# Mutations at an Antibody Interface with the Response Regulator PhoB

The target is PhoB, a phosphate regulon response regulator of the OmpR family, from a member of the Patescibacteria group.

Target sequence: MTDTRFILVAEDDPVLKNLLGHTFAGKYQTLYASNGQEALDLFEANKPAAVLLDLMMPGVDGFAVIEGIRKRTDEYKGVPIIVVSNLGQQKDIDRAKTLGANEYLVKAEVSVEEIVAKIESVLQGTTPAV

Starting antibody Fv, heavy and light variable domains, each numbered sequentially from its first residue: VH: EVKLEESGGGLVQPGGSMKLSCAASGFIFKYSEMDWVRQSPEKGLEWVAEIETKGLGYAIHYAESVKGRFTVSRDDSKSSVYLQMNSLRAEDTGIYYCSGPQGNYWGQGTLVTVSA VL: QVVLTQSPGIMSASPGEKVTITCSASSSIYAVYWFQQKPGTSPKLWIYSTSNLASGVPARFRGSGSGTSYSLTISRMEAEDAATYYCQQRGFDYSTFGGGTKLEIK

This is the structural model for those sequences.
């Protein structure tokens, strides 16, 4: 089947966006946001199956994106949110998880391959193999 | 365009009280952690207080130098954060900024002068 | 409570000169944040979490460090870089700033 599920990638770093775009080409349809307001707008318009999210973005930051998604009143409030961020302090990790992030990856501690593997794991978790 | 605008500063005598306001626009205020930071020539920048979002229980923390004298609050319906300052001292003199989230945005500041 | 000590307090640099400003912590911290402030204006976030440039910050700026020793470096000084720079640490339930470094253009 041609699966039209979207992955929303809210990331300001053009190098990382380019790498993820190449990696997912032909597998998933990706939506790219360069700031938190754009991320929320794309979320509302497209209802993605997963969100990859940087915390430090211009305008609306990533913490606000998490809280905004989790305060929805529809079924999309439960979308998987994976944080990938240069903020590695335990207080930042705890804050994101308390607000509702499912996973937290510190950029300095992970590779692009590990990020991709986490996204794929989350997508399989939201759509049973049967 | 993000905008933070502090108001309510002025001249006050030692022991007096003053309430500062900060009106926010251009970002989602209700989901943003907010801080008060003050500045004086003697001490430079000095963190005063933080207030969290509803998602974090509106948690509040104060600098030791102001604890028990200052009260921070927020009104998400008005996109505003407030600082009630009581028992003011000369060392509280400075420019007061609201800032957030994570230091991304700062207002223009409002001057508080505590002098006899 | 962590105390941040910035050095030098004031310095001058000629255009094109490499500039290094230091921020020392009284005990080990995870990261520092750097702010730039020009006279008559509010501080601006310049570098976050030690080494990450805030949006719009020129590539000639670099942040580095770990533990108790952190620095902000400008590879080639420009006139627009003249400002006061503050470092900050963000603790669990409090935050502290360094005393500032005033950088002037010769």
């Amino acid at each position: 089947m041609t699966d039209t599920r979207f992955i929303l990638v809210a990331e300001d770093d053009p190098v990382l966006k380019n790498l993820l775009g190449h990696t997912f080409a032909g597998k998933y349809q990706t939506l790219y946001a360069s700031n938190g307001q754009e991320a929320l707008d794309l979320f509302e318009a497209n209802k993605p199956a997963a969100v990859l999210l940087d915390l430090m973005m211009p305008g609306v930051d990533g913490f606000a994106v998490i809280e905004g998604i989790r305060k929805r009143t529809d079924e999309y409030k439960g979308v998987p949110i994976i944080v990938v961020s240069n903020l590695g302090q335990q207080k930042d990790i705890d804050r994101a998880k308390t607000l509702g992030a499912n996973e937290y990856l510190v950029k300095a501690e992970v590779s692009v391959e590990e990020i991709v593997a986490k996204i794929e794991s989350v997508l399989q978790g939201t759509t049973p193999a049967v | 365009e993000v905008k933070l605008e502090e108001s309510g500063g002025g001249l006050v005598q030692p022991g007096g009280s003053m309430k500062l306001s900060c009106a926010a626009s251009g970002f989602i205020f209700k989901y943003s952690e907010m801080d008060w930071v003050r500045q004086s020539p003697e001490k430079g920048l000095e963190w005063v207080a933080e207030i969290e979002t509803k998602g974090l229980g509106y948690a509040i923390h104060y600098a030791e130098s102001v604890k028990g004298r200052f009260t921070v609050s927020r009104d998400d319906s008005k996109s505003s954060v407030y600082l009630q300052m009581n028992s003011l001292r000369a060392e509280d003199t400075g420019i007061y900024y609201c800032s957030g989230p994570q230091g991304n945005y700062w207002g223009q500041g409002t001057l508080v002068t505590v002098s006899a | 409570q962590v105390v941040l000590t910035q050095s030098p307090g004031i310095m001058s640099a000629s255009p094109g000169e490499k500039v290094t400003i230091t921020c020392s912590a009284s005990s080990s911290i995870y990261a520092v944040y750097w702010f730039q402030q020009k006279p008559g204006t509010s501080p601006k976030l310049w570098i976050y979490s030690t080494s990450n440039l805030a949006s719009g910050v020129p590539a000639r700026f670099r942040g580095s460090g770990s533990g108790t020793s952190y620095s902000l470096t400008i590879s080639r000084m420009e006139a627009e870089d003249a400002a006061t720079y503050y470092c900050q640490q963000r603790g669990f339930d409090y935050s502290t700033f360094g005393g500032g470094t005033k950088l002037e253009i010769k």

Structures and binding outcomes alike are computed, not measured: each effect on binding is judged from how a structure prediction model rates the interface.

1. Under heavy Leu56Gln, binding to the target is predicted to be far worse. Residue 56 lies in CDR-H2, where the template's leucine rests against Arg95, Thr98 and Leu99 on a target helix. With glutamine, the model no longer settles on a reliable placement of the antibody, so no new contacts can be read. A likely reason is that a polar amide replaces a greasy side chain beside Leu99. The template keeps Leu56.

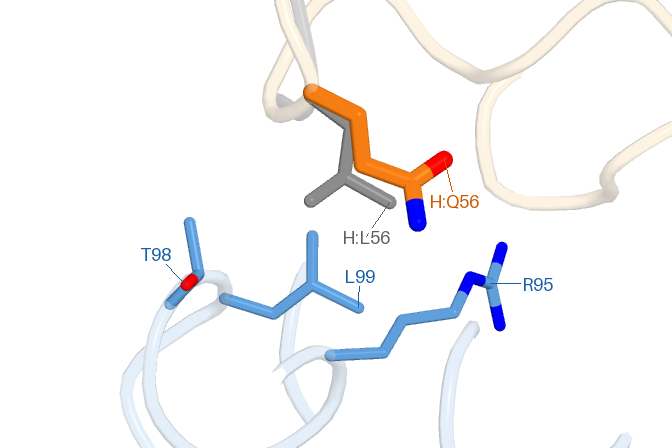
Heavy Leu56Gln laid onto the template's pose, with the old side chain in gray, the new one in orange, and target residues Arg95, Thr98 and Leu99 in blue. Each close-up shows one of several predicted models, with close polar atoms joined by dashes; the description keeps to bonds found in a majority of the models.

2. With heavy Gln102Leu, binding is predicted to come out much weaker than for the template. Gln102 sits in CDR-H3 and lies against the target's Met56 and Phe63. Leucine is similar in size and might be expected to suit such neighbors, yet the predicted complex loses its definition. The contacts do not explain this. One possibility is that the polar end of glutamine matters here, although no hydrogen bond from it to the target is seen. Gln102 is retained.

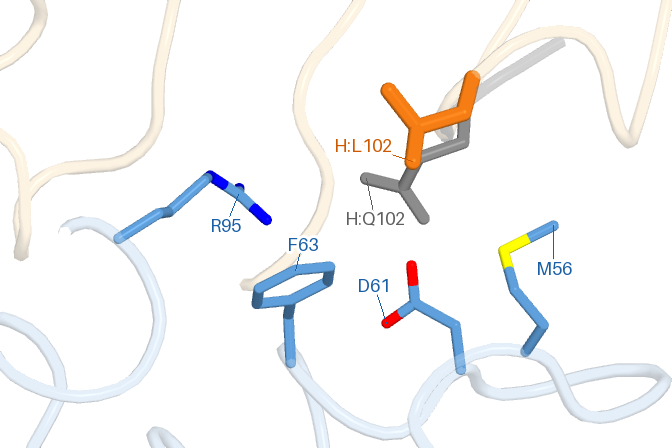
Heavy Gln102Leu laid onto the template's pose, near target residues Met56, Asp61, Phe63 and Arg95.

3. Introduced into the template, heavy Gln102Ser produces a large predicted loss in binding to the target. This candidate revisits the same CDR-H3 position, now with a side chain that is polar but short. The template's contacts with Met56 and Phe63 are again the ones at stake, and again the model gives no dependable arrangement of the two proteins. Serine is probably too small to fill the space that glutamine occupies. Taken with the leucine candidate, this hints that both length and polarity count at position 102. The template is unchanged.

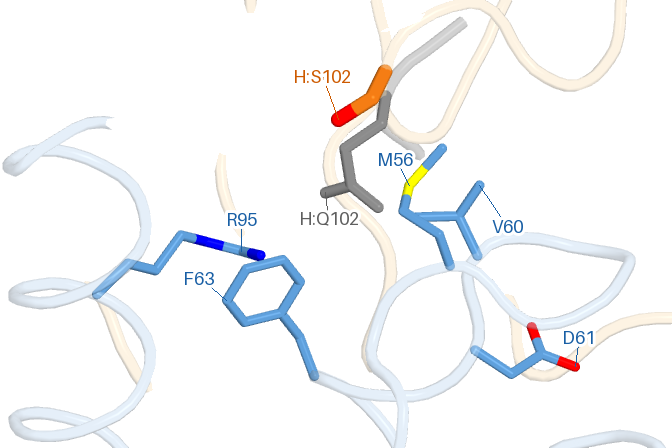
Heavy Gln102Ser beside target residues Met56, Val60, Asp61, Phe63 and Arg95.

4. With light Asn52Thr in place, predicted binding to the target is much weaker than for the template. Asn52 belongs to CDR-L2, where it touches the target's Asn86 and forms a hydrogen bond with it. Threonine can also form hydrogen bonds, but it is shorter and has no amide group, which may leave it poorly matched to Asn86. The model finds no trustworthy pose for this candidate, so the fate of that bond cannot be seen directly. Asn52 stays.

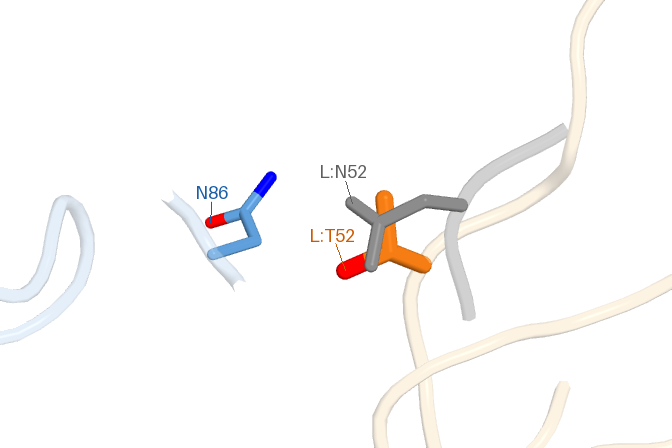
Light Asn52Thr beside target residue Asn86.

5. As a result of heavy Tyr31Leu, much of the predicted affinity toward the target is lost. Tyr31, in CDR-H1, lies along a target helix and touches Ala64, Glu67, Gly68 and Lys71. Leucine is hydrophobic but lacks the aromatic ring and the hydroxyl group, so it probably covers less of this mixed surface. The predicted interface becomes too uncertain to show which contacts, if any, survive. The template keeps Tyr31.

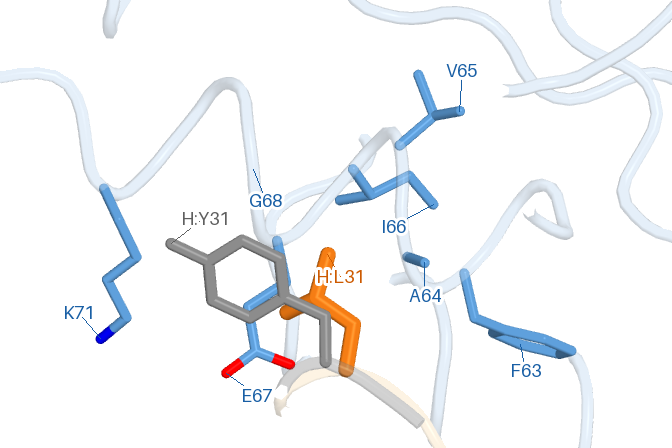
Heavy Tyr31Leu laid onto the template's pose, near target residues Ala64, Glu67, Gly68 and Lys71.

6. Heavy Glu33Leu, applied to this binder, yields a far looser predicted binder of the target. Glu33 is a CDR-H1 residue that makes only slight contact with the target's Arg95. Its negative charge nevertheless lies near a positive one, and leucine removes that charge. Losing a favorable electrostatic environment is a plausible reason for the drop, though the slight contact alone would not foretell one so large. The candidate has no well-defined pose, and Glu33 remains.

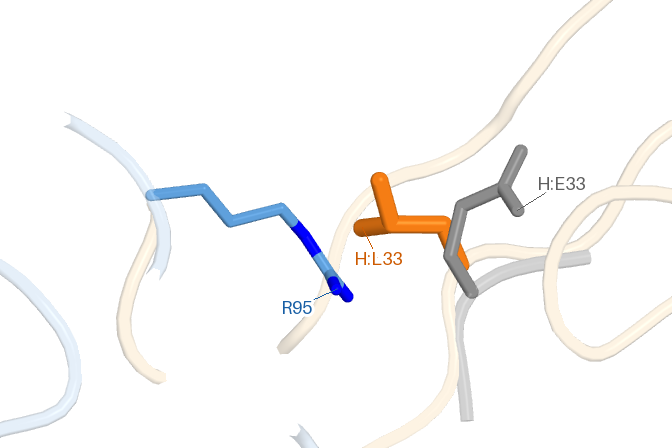
Heavy Glu33Leu laid onto the template's pose, near target residue Arg95.

7. Under heavy Gly55Asp, binding to the target is predicted to be far worse. Gly55 is in CDR-H2, and its backbone hydrogen-bonds to the target's Glu67. Glycine has no side chain, so its backbone can come close to a partner. Aspartate adds bulk at this tight spot, which may disturb the backbone contact. The model cannot place this candidate with confidence, so the disturbance is inferred rather than observed. Gly55 is kept.

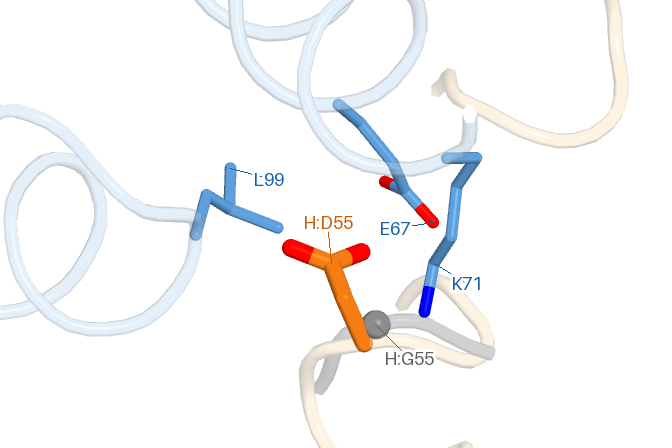
Heavy Gly55Asp laid onto the template's pose, near target residues Glu67, Lys71 and Leu99.

8. With heavy Tyr31Trp, binding is predicted to come out much weaker than for the template. This returns to the CDR-H1 position that touches Ala64, Glu67, Gly68 and Lys71. Tryptophan preserves aromaticity, which leucine did not, but it is larger than tyrosine and has no hydroxyl group. The model offers no clear binding arrangement. An aromatic ring therefore does not seem to be enough; the added bulk may be hard to accommodate against the helix. Tyr31 stays in the template.

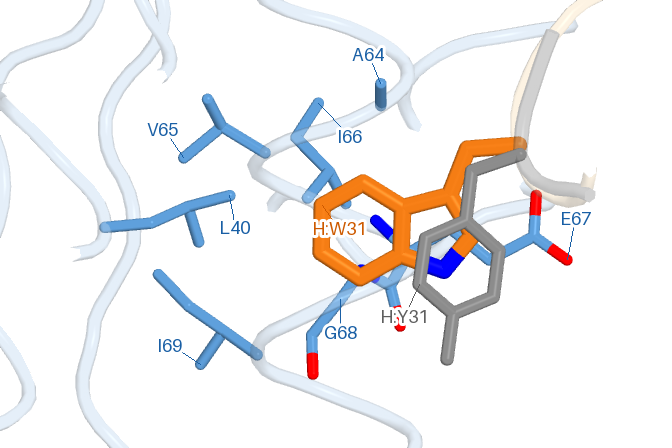
Heavy Tyr31Trp laid onto the template's pose, near target residues Leu40, Ala64, Glu67 and Gly68.

9. Introduced into the template, heavy Ile28Asn produces a large predicted loss in binding to the target. Ile28, in CDR-H1, sits against Val60 in a loop of the target, a contact between two hydrophobic side chains. Asparagine is polar and would be a poor partner for valine, which probably accounts for at least part of the loss. No settled pose emerges from which to check whether the residue finds another partner. The template retains Ile28.

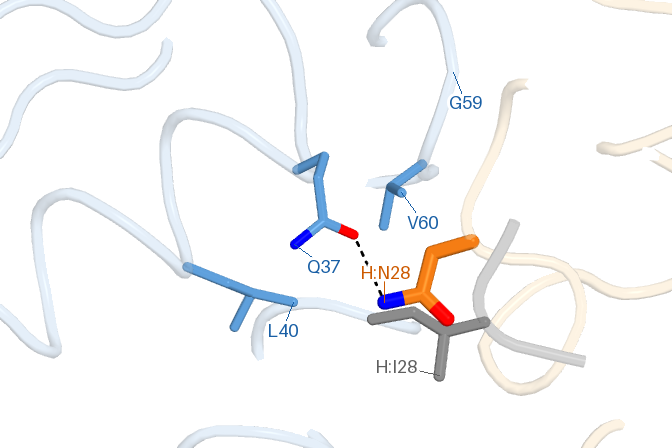
Heavy Ile28Asn beside target residues Gln37, Leu40, Gly59 and Val60.

10. With heavy Lys30Arg in place, predicted binding to the target is much weaker than for the template. Lys30 is in CDR-H1 but has no lasting contact with the target, and the mutation preserves its positive charge. The prediction nonetheless becomes unreliable, and the contacts offer no explanation. This result is best remembered as a caution: a conservative mutation away from the visible interface can still be predicted to do harm. Lys30 is kept.

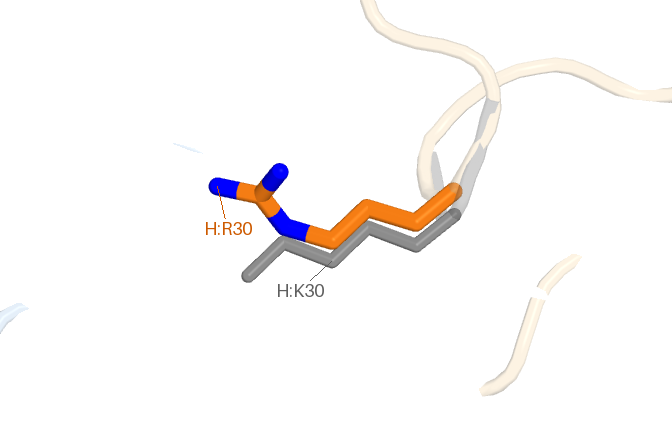
Heavy Lys30Arg, with no target residue close enough to be drawn.

11. As a result of light Phe92Trp, predicted affinity toward the target is gained. Residue 92 is in CDR-L3, near the start of a target helix. The template's phenylalanine only grazes Lys91, whereas tryptophan rests against Gln90 and Asp94. The larger aromatic side chain probably reaches more of the target's surface. Trp92 is carried forward, and this candidate becomes the new template.

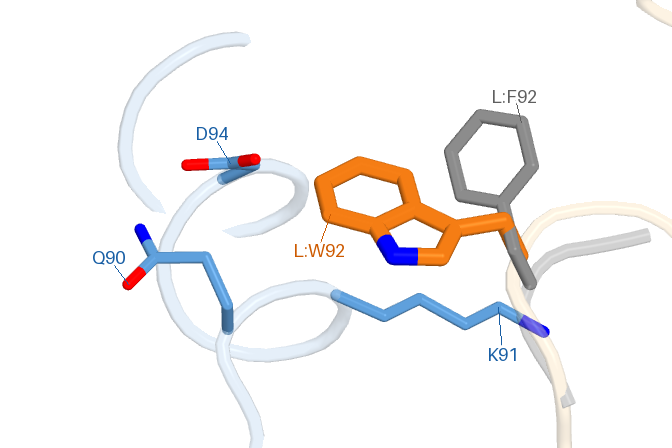
Light Phe92Trp beside target residues Gln90, Lys91 and Asp94.

12. Light Trp92Tyr, applied to this binder, yields a tighter predicted binder of the target. At the same CDR-L3 position, tryptophan's contacts with Gln90 and Asp94 give way to tyrosine's contacts with Lys91 and Asp94, along with a hydrogen bond to Asp94. Tyrosine is smaller than tryptophan, so size alone cannot account for both gains at this position. Its hydroxyl group, which allows the new hydrogen bond, is the likelier source of this one. Tyr92 replaces Trp92 in the template.

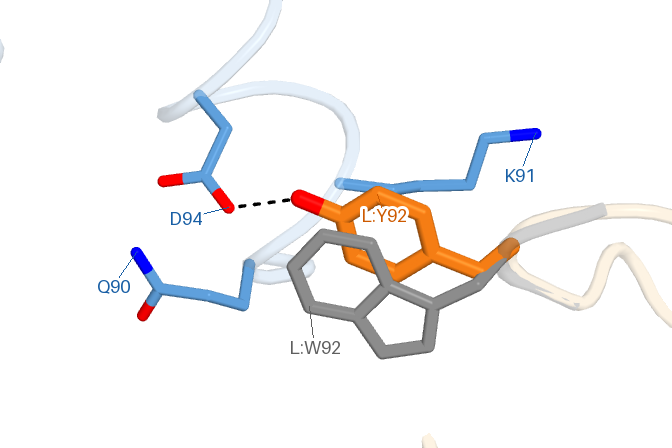
Light Trp92Tyr beside target residues Gln90, Lys91 and Asp94.

13. Under heavy Lys54Glu, binding to the target is predicted to be better. Lys54, in CDR-H2, makes only a marginal contact with the target's Glu67, even though their charges are opposite. Glutamate reverses the binder's charge and forms a salt bridge with Lys71, on the same target helix. That new charge pairing is the most direct explanation for the gain. Glu54 joins light Tyr92 in the template.

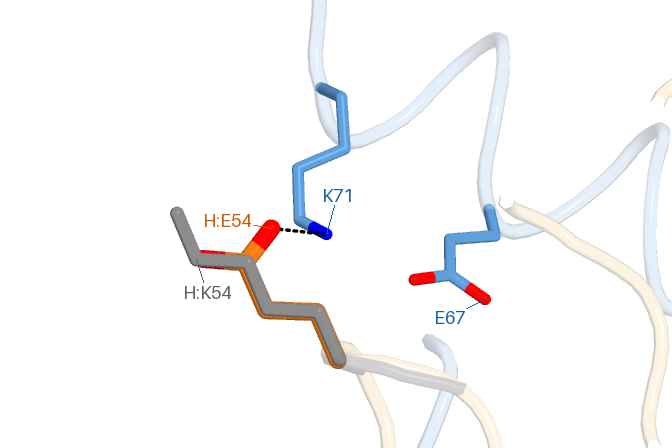
Heavy Lys54Glu beside target residues Glu67 and Lys71.

14. With heavy Gly55Asn, binding is predicted to come out weaker than for the template. Here the pose can be read. Asn55 touches Glu67 and Lys71 and hydrogen-bonds to Lys71, while the neighboring heavy Thr53 now rests against Glu67. In exchange, the glycine's backbone hydrogen bond to Glu67 disappears, as does the packing of light Tyr92 on Asp94. The new contacts apparently do not repay those losses. As with aspartate, a side chain at this position is predicted to be unfavorable, and Gly55 stays.

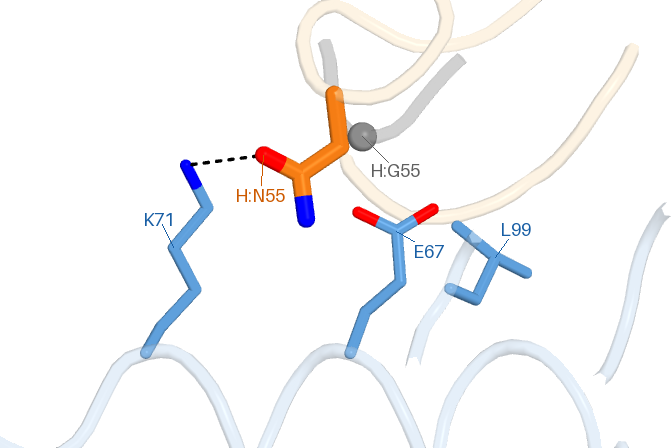
Heavy Gly55Asn beside target residues Glu67, Lys71 and Leu99.

15. Introduced into the template, heavy Tyr31Thr produces a large predicted loss in binding to the target. Threonine still touches Ala64 and Glu67, but the contacts that tyrosine makes with Gly68 and Lys71 are gone. Across the interface, light Tyr30 also loses its hydrogen bond to the backbone of Gly88. Threonine has a hydroxyl group but is much smaller, so its shorter reach is the probable cause. The template keeps Tyr31.

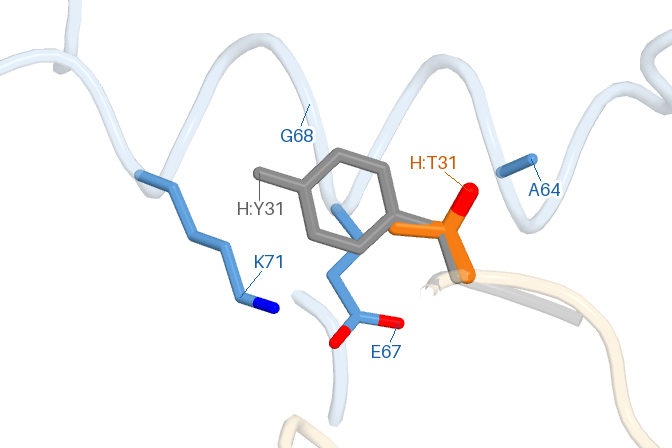
Heavy Tyr31Thr beside target residues Ala64, Glu67, Gly68 and Lys71.

The best design overall is therefore the template that emerged from candidate 13. It differs from the starting antibody by light Phe92Tyr and heavy Lys54Glu, and its binding is predicted to be far stronger.

Final sequence: VH: EVKLEESGGGLVQPGGSMKLSCAASGFIFKYSEMDWVRQSPEKGLEWVAEIETEGLGYAIHYAESVKGRFTVSRDDSKSSVYLQMNSLRAEDTGIYYCSGPQGNYWGQGTLVTVSA VL: QVVLTQSPGIMSASPGEKVTITCSASSSIYAVYWFQQKPGTSPKLWIYSTSNLASGVPARFRGSGSGTSYSLTISRMEAEDAATYYCQQRGYDYSTFGGGTKLEIK

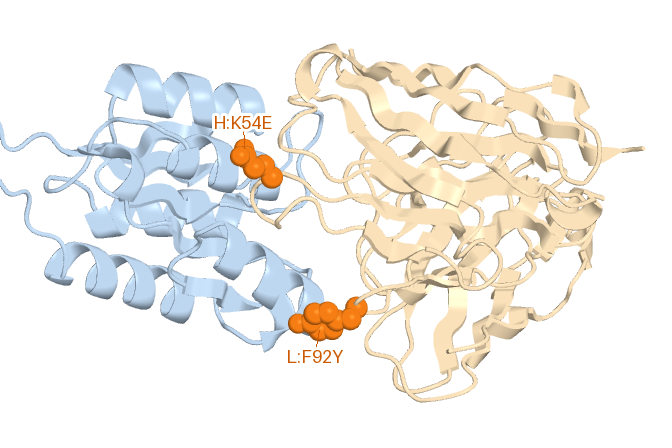
The whole final complex, with the target in pale blue, the binder in pale orange, and the side chains that differ from the start as orange spheres.

What this target wants from a binder can be stated only as what the predictions favor. Along the helix containing Glu67 and Lys71, they favor tyrosine at heavy 31: leucine, tryptophan and threonine all fare much worse, so neither an aromatic ring nor a hydroxyl group suffices alone. Glycine is favored at heavy 55, where its backbone meets Glu67, and glutamate at heavy 54, where it pairs with Lys71.

Near Arg95, a negative charge at heavy 33 and a hydrophobic side chain at heavy 56 are preferred. Heavy 28 calls for a hydrophobic partner to Val60. Heavy 102 favors glutamine over both leucine and serine, for reasons the contacts leave open. On the light chain, asparagine suits position 52 opposite Asn86, and position 92 rewards an aromatic residue that engages Asp94, with tyrosine preferred to tryptophan.

The changes to avoid are polar replacements at heavy 28 and 56, side chains at heavy 55, and loss of the charge at heavy 33. Even heavy Lys30, which has no steady contact with the target, is best left alone. Most of the unfavorable candidates lack a dependable pose, so their explanations remain tentative.